User: How does this 65-residue minibinder sit on its target, shikimate kinase from Bacillota?

Target: MAIIFVTGLSGVGASSALGQLEQEGYNVVDTDYDYVKLVINEGIEERVWDENKITQLLAQYKESHLFISGCYSNQGKFYKYFDYVVLLKADLNIMLERINKRTSNHYGKTPKEKEEVLDSFEKVLPLLEIRSDIIIDTTHIGINEVCRELKELL

Starting design: RKAFNQMLSWFRQFLKEIKGDPELYKTVKEKYNFILAKEKAGEFDAEFNKTVAEIIQLLKDKYSQ

The predicted pose of the binder on its target:
């Protein structure tokens, strides 16, 4: 039994990889859907994992394999429950290109949102690297190779 | 400043996780409060950037064990 957590900034290919794994019949949960709640920290609204829902999800899959994705500031609390923490990363220009081309998520397309992507690349990516077991650079590899690497961790 | 707020949120979560290490917690908390004060004053200078890098390095050292 393995629980594989796949994390990364917008535009690195995590949603595409999990989508393909799901099509191949693997258990997949994208925590962007139904596992997030809005909180206020120091007067600022933030989307974070709903920790009760994440706890319940992990209990449901304790006897089976699971690929789970997300990128939320409270995710580190759960790292002890994952068999692997996998960080997907890509060159900034490739991230921006992928964000521009996608149709399933509109975040990152406006000038303001592009600035947010740039700042996240500088300021959040180093924090994601700190506790990642595996780092996969997706700049020059396709989704089939990413999925193969993820499946090797089972 | 949404990406800066994200960095601050990540720092807050790391602070919660390192509370069992009082010396590290105190040091990181002091640096965190310093960058908050700089942000409120609009002072995104070299001292701000250095302090951010110091927090990241302290956390890297903690988790590289």
């Amino acid at each position: 039994m393995a629980i594989i957590f796949v994390t990364g900034l917008s535009g690195v290919g995590a949603s595409s990889a999990l989508g393909q794994l799901e099509q191949e019949g693997y258990n997949v949960v994208d925590t962007d859907y139904d596992y997030v709640k809005l909180v206020i920290n120091e007067g600022i609204e933030e989307r974070v994992w709903d920790e009760n829902k994440i706890t319940q999800l992990l209990a449901q899959y304790k006897e089976s394999h699971l690929f789970i994705s997300g990128c939320y500031s409270n995710q580190g609390k759960f790292y002890k429950y994952f068999d692997y923490v996998v960080l997907l990363k890509a060159d900034l220009n490739i991230m921006l290109e992928r964000i521009n081309k996608r149709t399933s998520n509109h975040y990152g397309k406006t000038p303001k949102e592009k600035e947010e992507v740039l700042d996240s690349f500088e300021k959040v990516l180093p924090l994601l690297e700190i506790r990642s077991d595996i780092i996969i650079d997706t700049t020059h590899i396709g989704i089939n190779e990413v999925c193969r690497e993820l499946k090797e961790l089972l | 400043r949404k990406a800066f707020n994200q960095m601050l949120s990540w720092f807050r979560q790391f602070l919660k996780e390192i509370k069992g290490d009082p010396e590290l917690y105190k040091t990181v908390k002091e640096k965190y409060n310093f960058i908050l004060a700089k942000e409120k004053a609009g002072e995104f200078d070299a001292e701000f950037n250095k302090t951010v890098a110091e927090i990241i390095q302290l956390l890297k050292d903690k988790y590289s064990q």

Expert: Mostly through helix 1. Binder W10 lies among target Y72, S73, Q75, V124, L127 and L128, while binder F14 and E17 meet the target helix around R131. Helix 2 reaches target loop residue E42, and helix 3 rests against target P126, I130 and R131. Every structure and binding outcome here is computed from a modeled interface, not measured.

User: The starting design is the current lead for the first step. Binder F11, in helix 1, rests on target L127. Tell me plainly whether F11Y helps or harms binding.

Expert: It harms predicted binding. Tyrosine still meets target L127, so the contacts don't explain the decline. Its hydroxyl may be poorly accommodated in nonpolar surroundings.

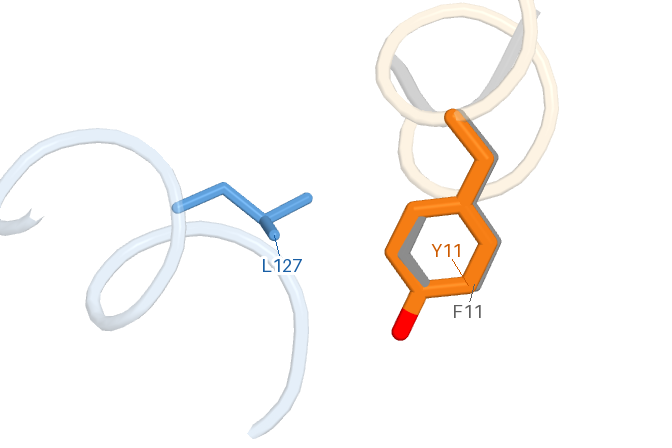
F11Y beside target L127, with the old side chain gray, the new one orange and target residues blue. These views use one predicted model apiece and draw its polar contacts as dashes; the text goes by what most predictions agree on, which may be fewer bonds.

User: Binder R12 lies against target E42 and forms a salt bridge with it. What would you anticipate from R12L?

Expert: Essentially no change in predicted binding. Leucine touches target E42 without the bridge, and binder L8 gains contact with target I44, which may offset the loss.

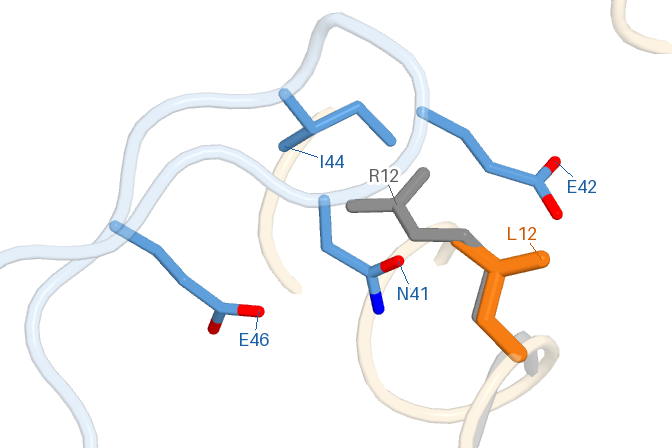
R12L with target N41, E42, I44 and E46.

User: In helix 3, binder Y63 leans on target I130 and R131. How should Y63L rank against the current lead?

Expert: Below it, by prediction. Leucine keeps both partners, but binder F14 loses target I130 and binder I56 loses target P126. Despite new polar contacts from helix 1, the larger ring seems to support this patch better.

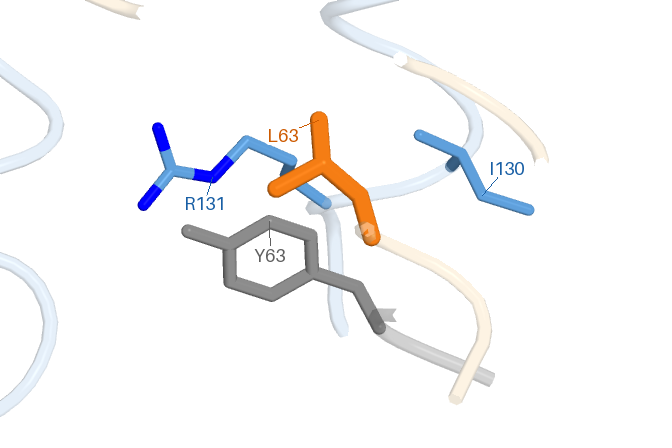
Y63L with target I130 and R131.

User: Binder E17, in helix 1, forms a salt bridge with target R131. How does E17N look?

Expert: Poor; modeled binding deteriorates. The shorter, neutral asparagine finds no lasting partner, and binder F14 comes away from target L127, I130 and R131. The charge pair probably holds this end of the helix in place.

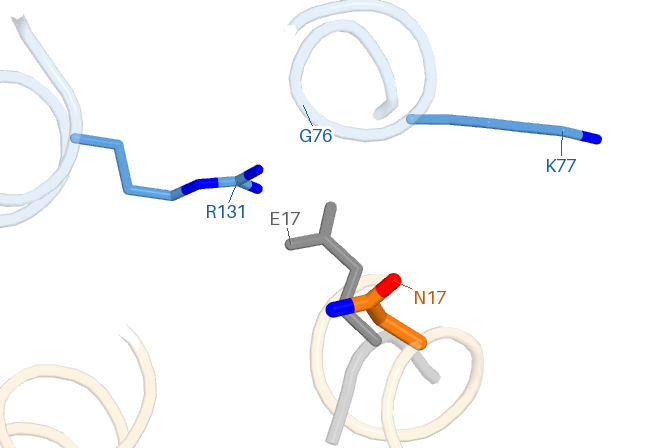
E17N with target G76, K77 and R131.

User: Binder Q13 touches target loop residues S73 and N74. Would swapping in Q13S be an upgrade?

Expert: No, more of a wash in the predictions. Serine hydrogen-bonds to the backbone of target S73, and binder R12 gains a salt bridge with target E46, perhaps balancing the lost packing.

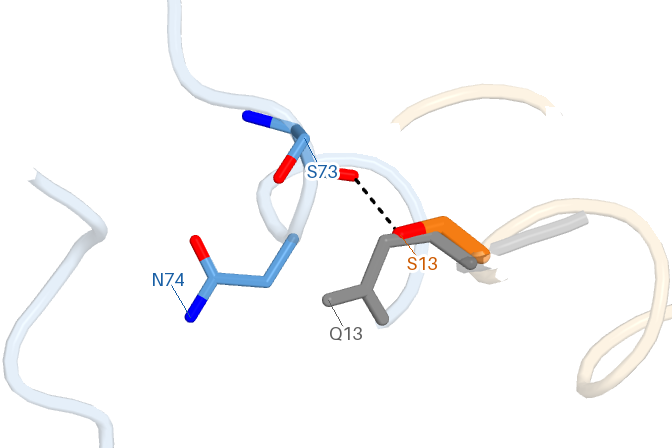
Q13S with target S73 and N74.

User: Early in helix 1, binder K2 lies against target E116. Does K2H help or harm?

Expert: Neither, really, as modeled. Histidine keeps that contact. Binder S9 gains a hydrogen bond to target S73 and binder R12 pairs with target E46, without evident benefit.

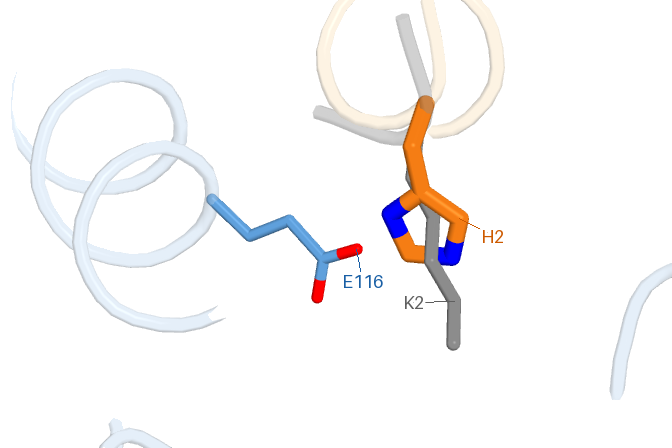
K2H with target E116.

User: Binder I56, in helix 3, sits against target P126. What would you expect from I56Q?

Expert: About the same predicted binding. Glutamine touches target L127 instead, and binder F14 loses its target contacts. Gains elsewhere may compensate, including binder L59 against target I130 and binder R12 pairing with target E46.

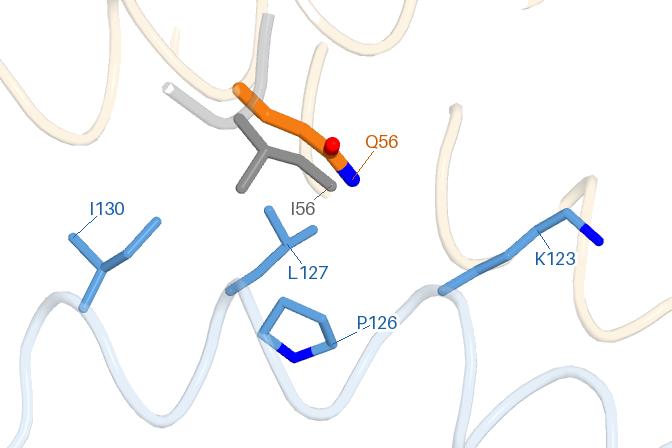
I56Q with target K123, P126, L127 and I130.

User: Back at binder K2, which touches target E116, where does K2S rank?

Expert: Level with the current lead in computed binding. Serine has no stable target contact, and binder A3 leaves target D119 as binder F4 meets target K123. Together with K2H, this suggests the side chain at position 2 matters little.

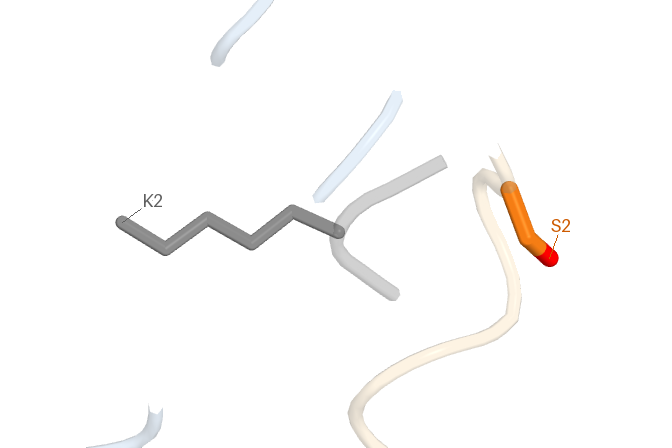
K2S, with the old binder laid onto the new pose and no target residue near enough to draw.

User: Binder W10 nestles among target Y72, S73, Q75, V124, L127 and L128. How does W10F look?

Expert: Very promising: predicted binding improves greatly, and this becomes the current lead. Phenylalanine keeps all those partners except target Q75. Binder Q6 now hydrogen-bonds to the backbone of target C71, and binder A3 and F4 meet target S120 and K123, though binder R12 loses its bridge to target E42. The smaller ring plausibly fills the pocket while letting helix 1 seat better.

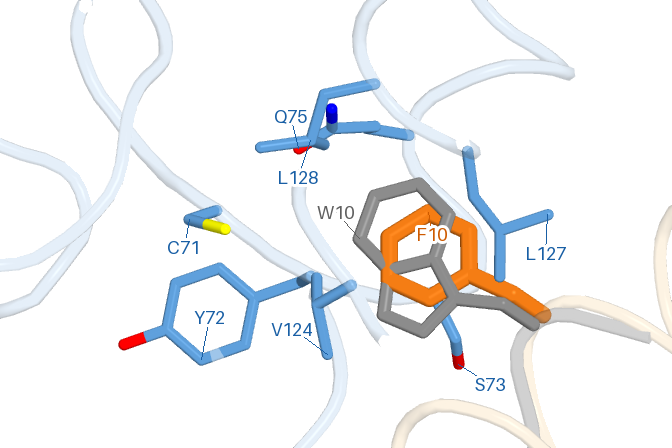
W10F with target C71, Y72, S73, Q75, V124, L127 and L128.

User: With W10F carried forward, binder F14 covers target L127, I130 and R131. Would F14L be an upgrade?

Expert: No, a large predicted downgrade. Leucine only grazes target L127 and R131, while binder M7 and L59 lose target L127 and I130, respectively. A broad ring seems necessary to span this helical surface.

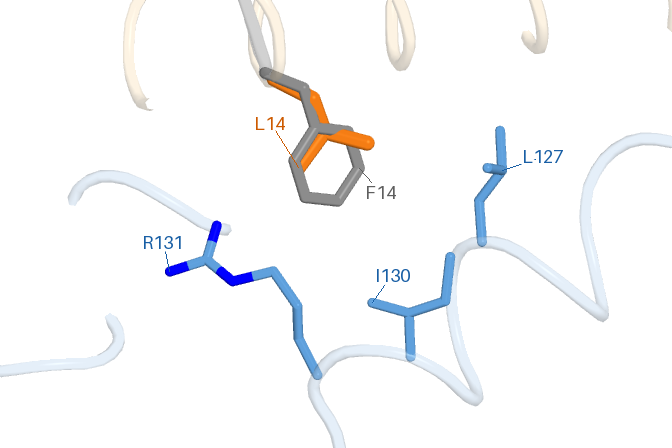
F14L with target L127, I130 and R131.

User: Binder E17 still pairs with target R131. Does E17N help or harm now that W10F is present?

Expert: It harms modeled binding again. Asparagine holds no target contact, binder F14 loses target L127 and I130, and binder F10 loses target V124. That reinforces the idea that the salt bridge steadies the neighboring aromatic packing.

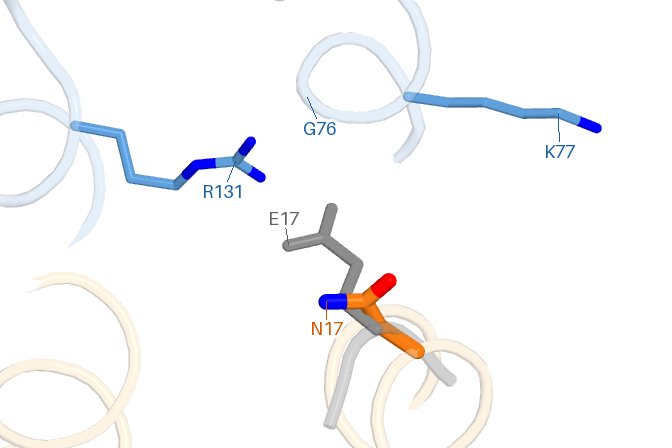
E17N in the W10F design, with target G76, K77 and R131.

User: Binder F11 still rests on target L127. What do you anticipate from F11V?

Expert: A predicted improvement, making W10F/F11V the current lead. Valine only brushes target L127, but binder F4 reaches target D119, binder F10 reaches target Q75, and binder Y32 hydrogen-bonds to target E42. Binder L59 loses target I130. Since tyrosine fares worse than phenylalanine, less bulk here may let the surrounding residues settle.

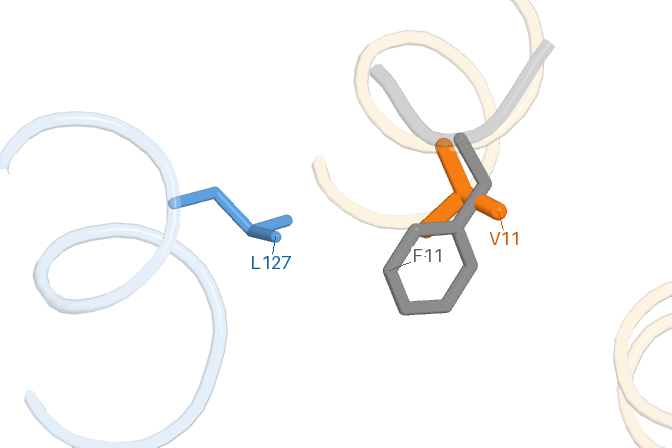
F11V with target L127.

User: Binder Q13 lies along target S73 and N74. How should Q13T rank?

Expert: Below the current lead in predicted binding. Threonine hydrogen-bonds to the backbone of target S73, as serine does, but binder R12 loses its salt bridge with target E46. Threonine's branching may suit the helix less well, although the serine result comes from a different background.

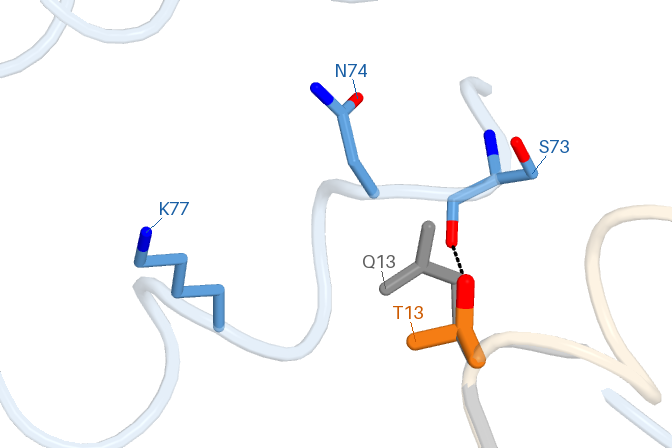
Q13T with target S73, N74 and K77.

User: Binder I56 now touches target P126 and L127. How does I56Y look?

Expert: Poor; computed binding weakens. Tyrosine keeps both partners and adds a hydrogen bond to the backbone of target K123. However, binder F4 loses target D119, and binder Y32 and K40 lose contacts with target E42. The bulky ring may shift the binder at the expense of distant contacts.

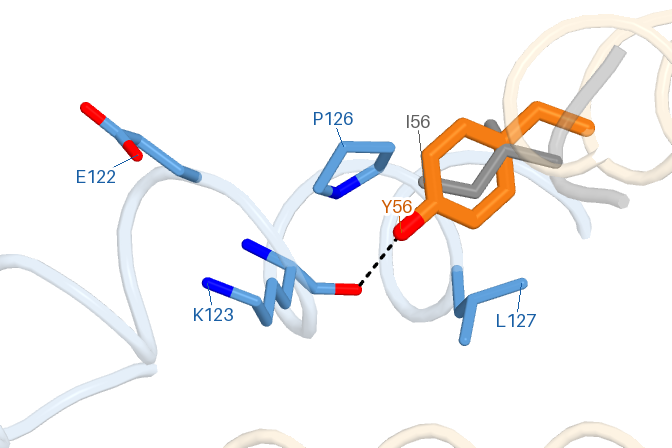
I56Y with target E122, K123, P126 and L127.

User: Binder F10 occupies the pocket lined by target Y72, S73, Q75, V124, L127 and L128. Suppose someone swaps in F10L. Is that an upgrade?

Expert: No, a steep downgrade in the predictions. Leucine retains only target L127. Binder Q6 and S9 lose their hydrogen bonds to target C71 and E46, and binder N5 leaves target I44. Leucine probably underfills a pocket where tryptophan is too bulky and phenylalanine fits.

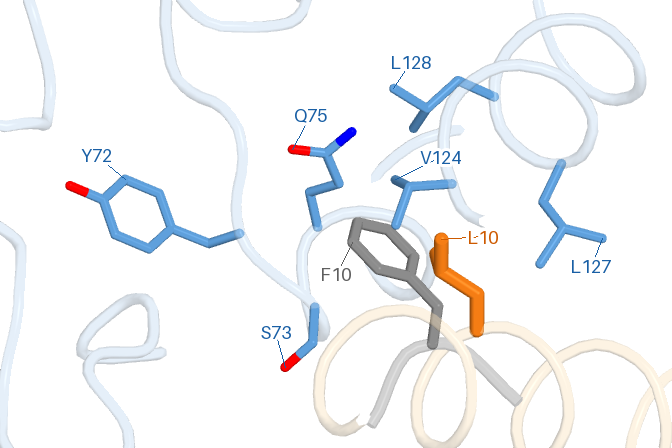
F10L with target Y72, S73, Q75, V124, L127 and L128.

User: In helix 2, binder Y32 both touches and hydrogen-bonds to target E42. Plainly, does Y32L help or harm?

Expert: It harms predicted binding. Leucine makes no lasting target contact, binder F4 loses target D119 and K123, and binder R12 loses its bridge to target E46. Tyrosine's reach and hydroxyl likely tether the binder to this loop.

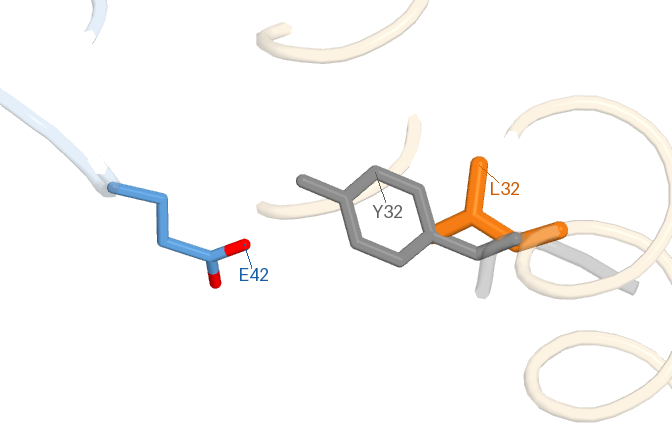
Y32L with target E42.

User: Binder F4, in helix 1, lies across target D119 and K123. What would you expect from F4Y?

Expert: Essentially unchanged binding in the model, so F4 stays. Tyrosine keeps the same partners, suggesting that the ring does the work and the hydroxyl adds little.

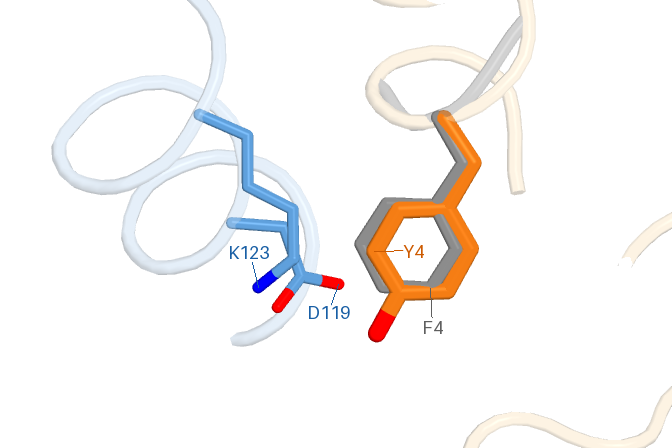
F4Y with target D119 and K123.

User: Binder S9, in helix 1, hydrogen-bonds to target strand residue E46. Where does S9G rank?

Expert: Above the current lead in predicted binding, so the mutation is kept. Glycine only skims target E46 and S73, but binder N5 gains a hydrogen bond to the backbone of target E45, and binder Q13 meets target K77. Binder Y32 loses its packing against target E42 but keeps the hydrogen bond. Glycine usually costs helix stability, yet here removing the side chain may allow a closer fit.

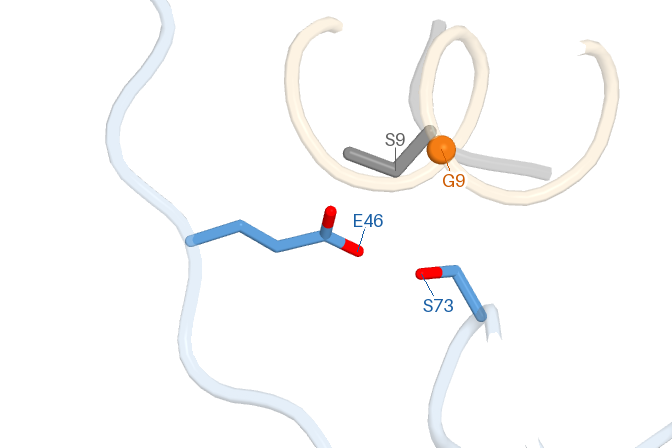
S9G with target E46 and S73.

User: Which design ranks highest overall?

Expert: S9G/W10F/F11V, which is predicted to bind far better than the start, with a confidently modeled interface.

Final design: RKAFNQMLGFVRQFLKEIKGDPELYKTVKEKYNFILAKEKAGEFDAEFNKTVAEIIQLLKDKYSQ

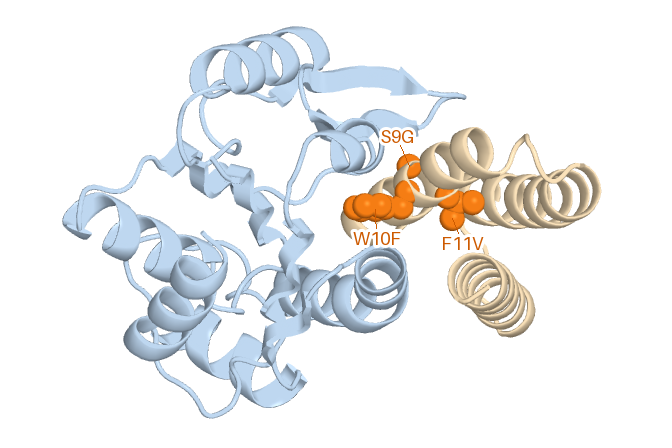
The whole final complex, with the target pale blue, the binder pale orange and the side chains that differ from the start as orange spheres.

User: What does this target want from a binder?

Expert: The predictions favor phenylalanine at binder position 10, in the pocket between target Y72 and L127, and at position 14, across target L127, I130 and R131. They also favor glutamate at binder position 17 to pair with target R131, tyrosine at 32 to hydrogen-bond with target E42, and tyrosine at 63 against target I130 and R131. Beside binder F10, smaller residues do better: glycine at 9 and valine at 11.

Binder position 2 appears tolerant, and F4Y, R12L, Q13S and I56Q make little predicted difference where tried. The predictions argue against leucine at binder positions 10, 14, 32 and 63, asparagine at 17 and threonine at 13. They also disfavor excess bulk, whether tryptophan at 10, an aromatic ring at 11 or tyrosine at 56.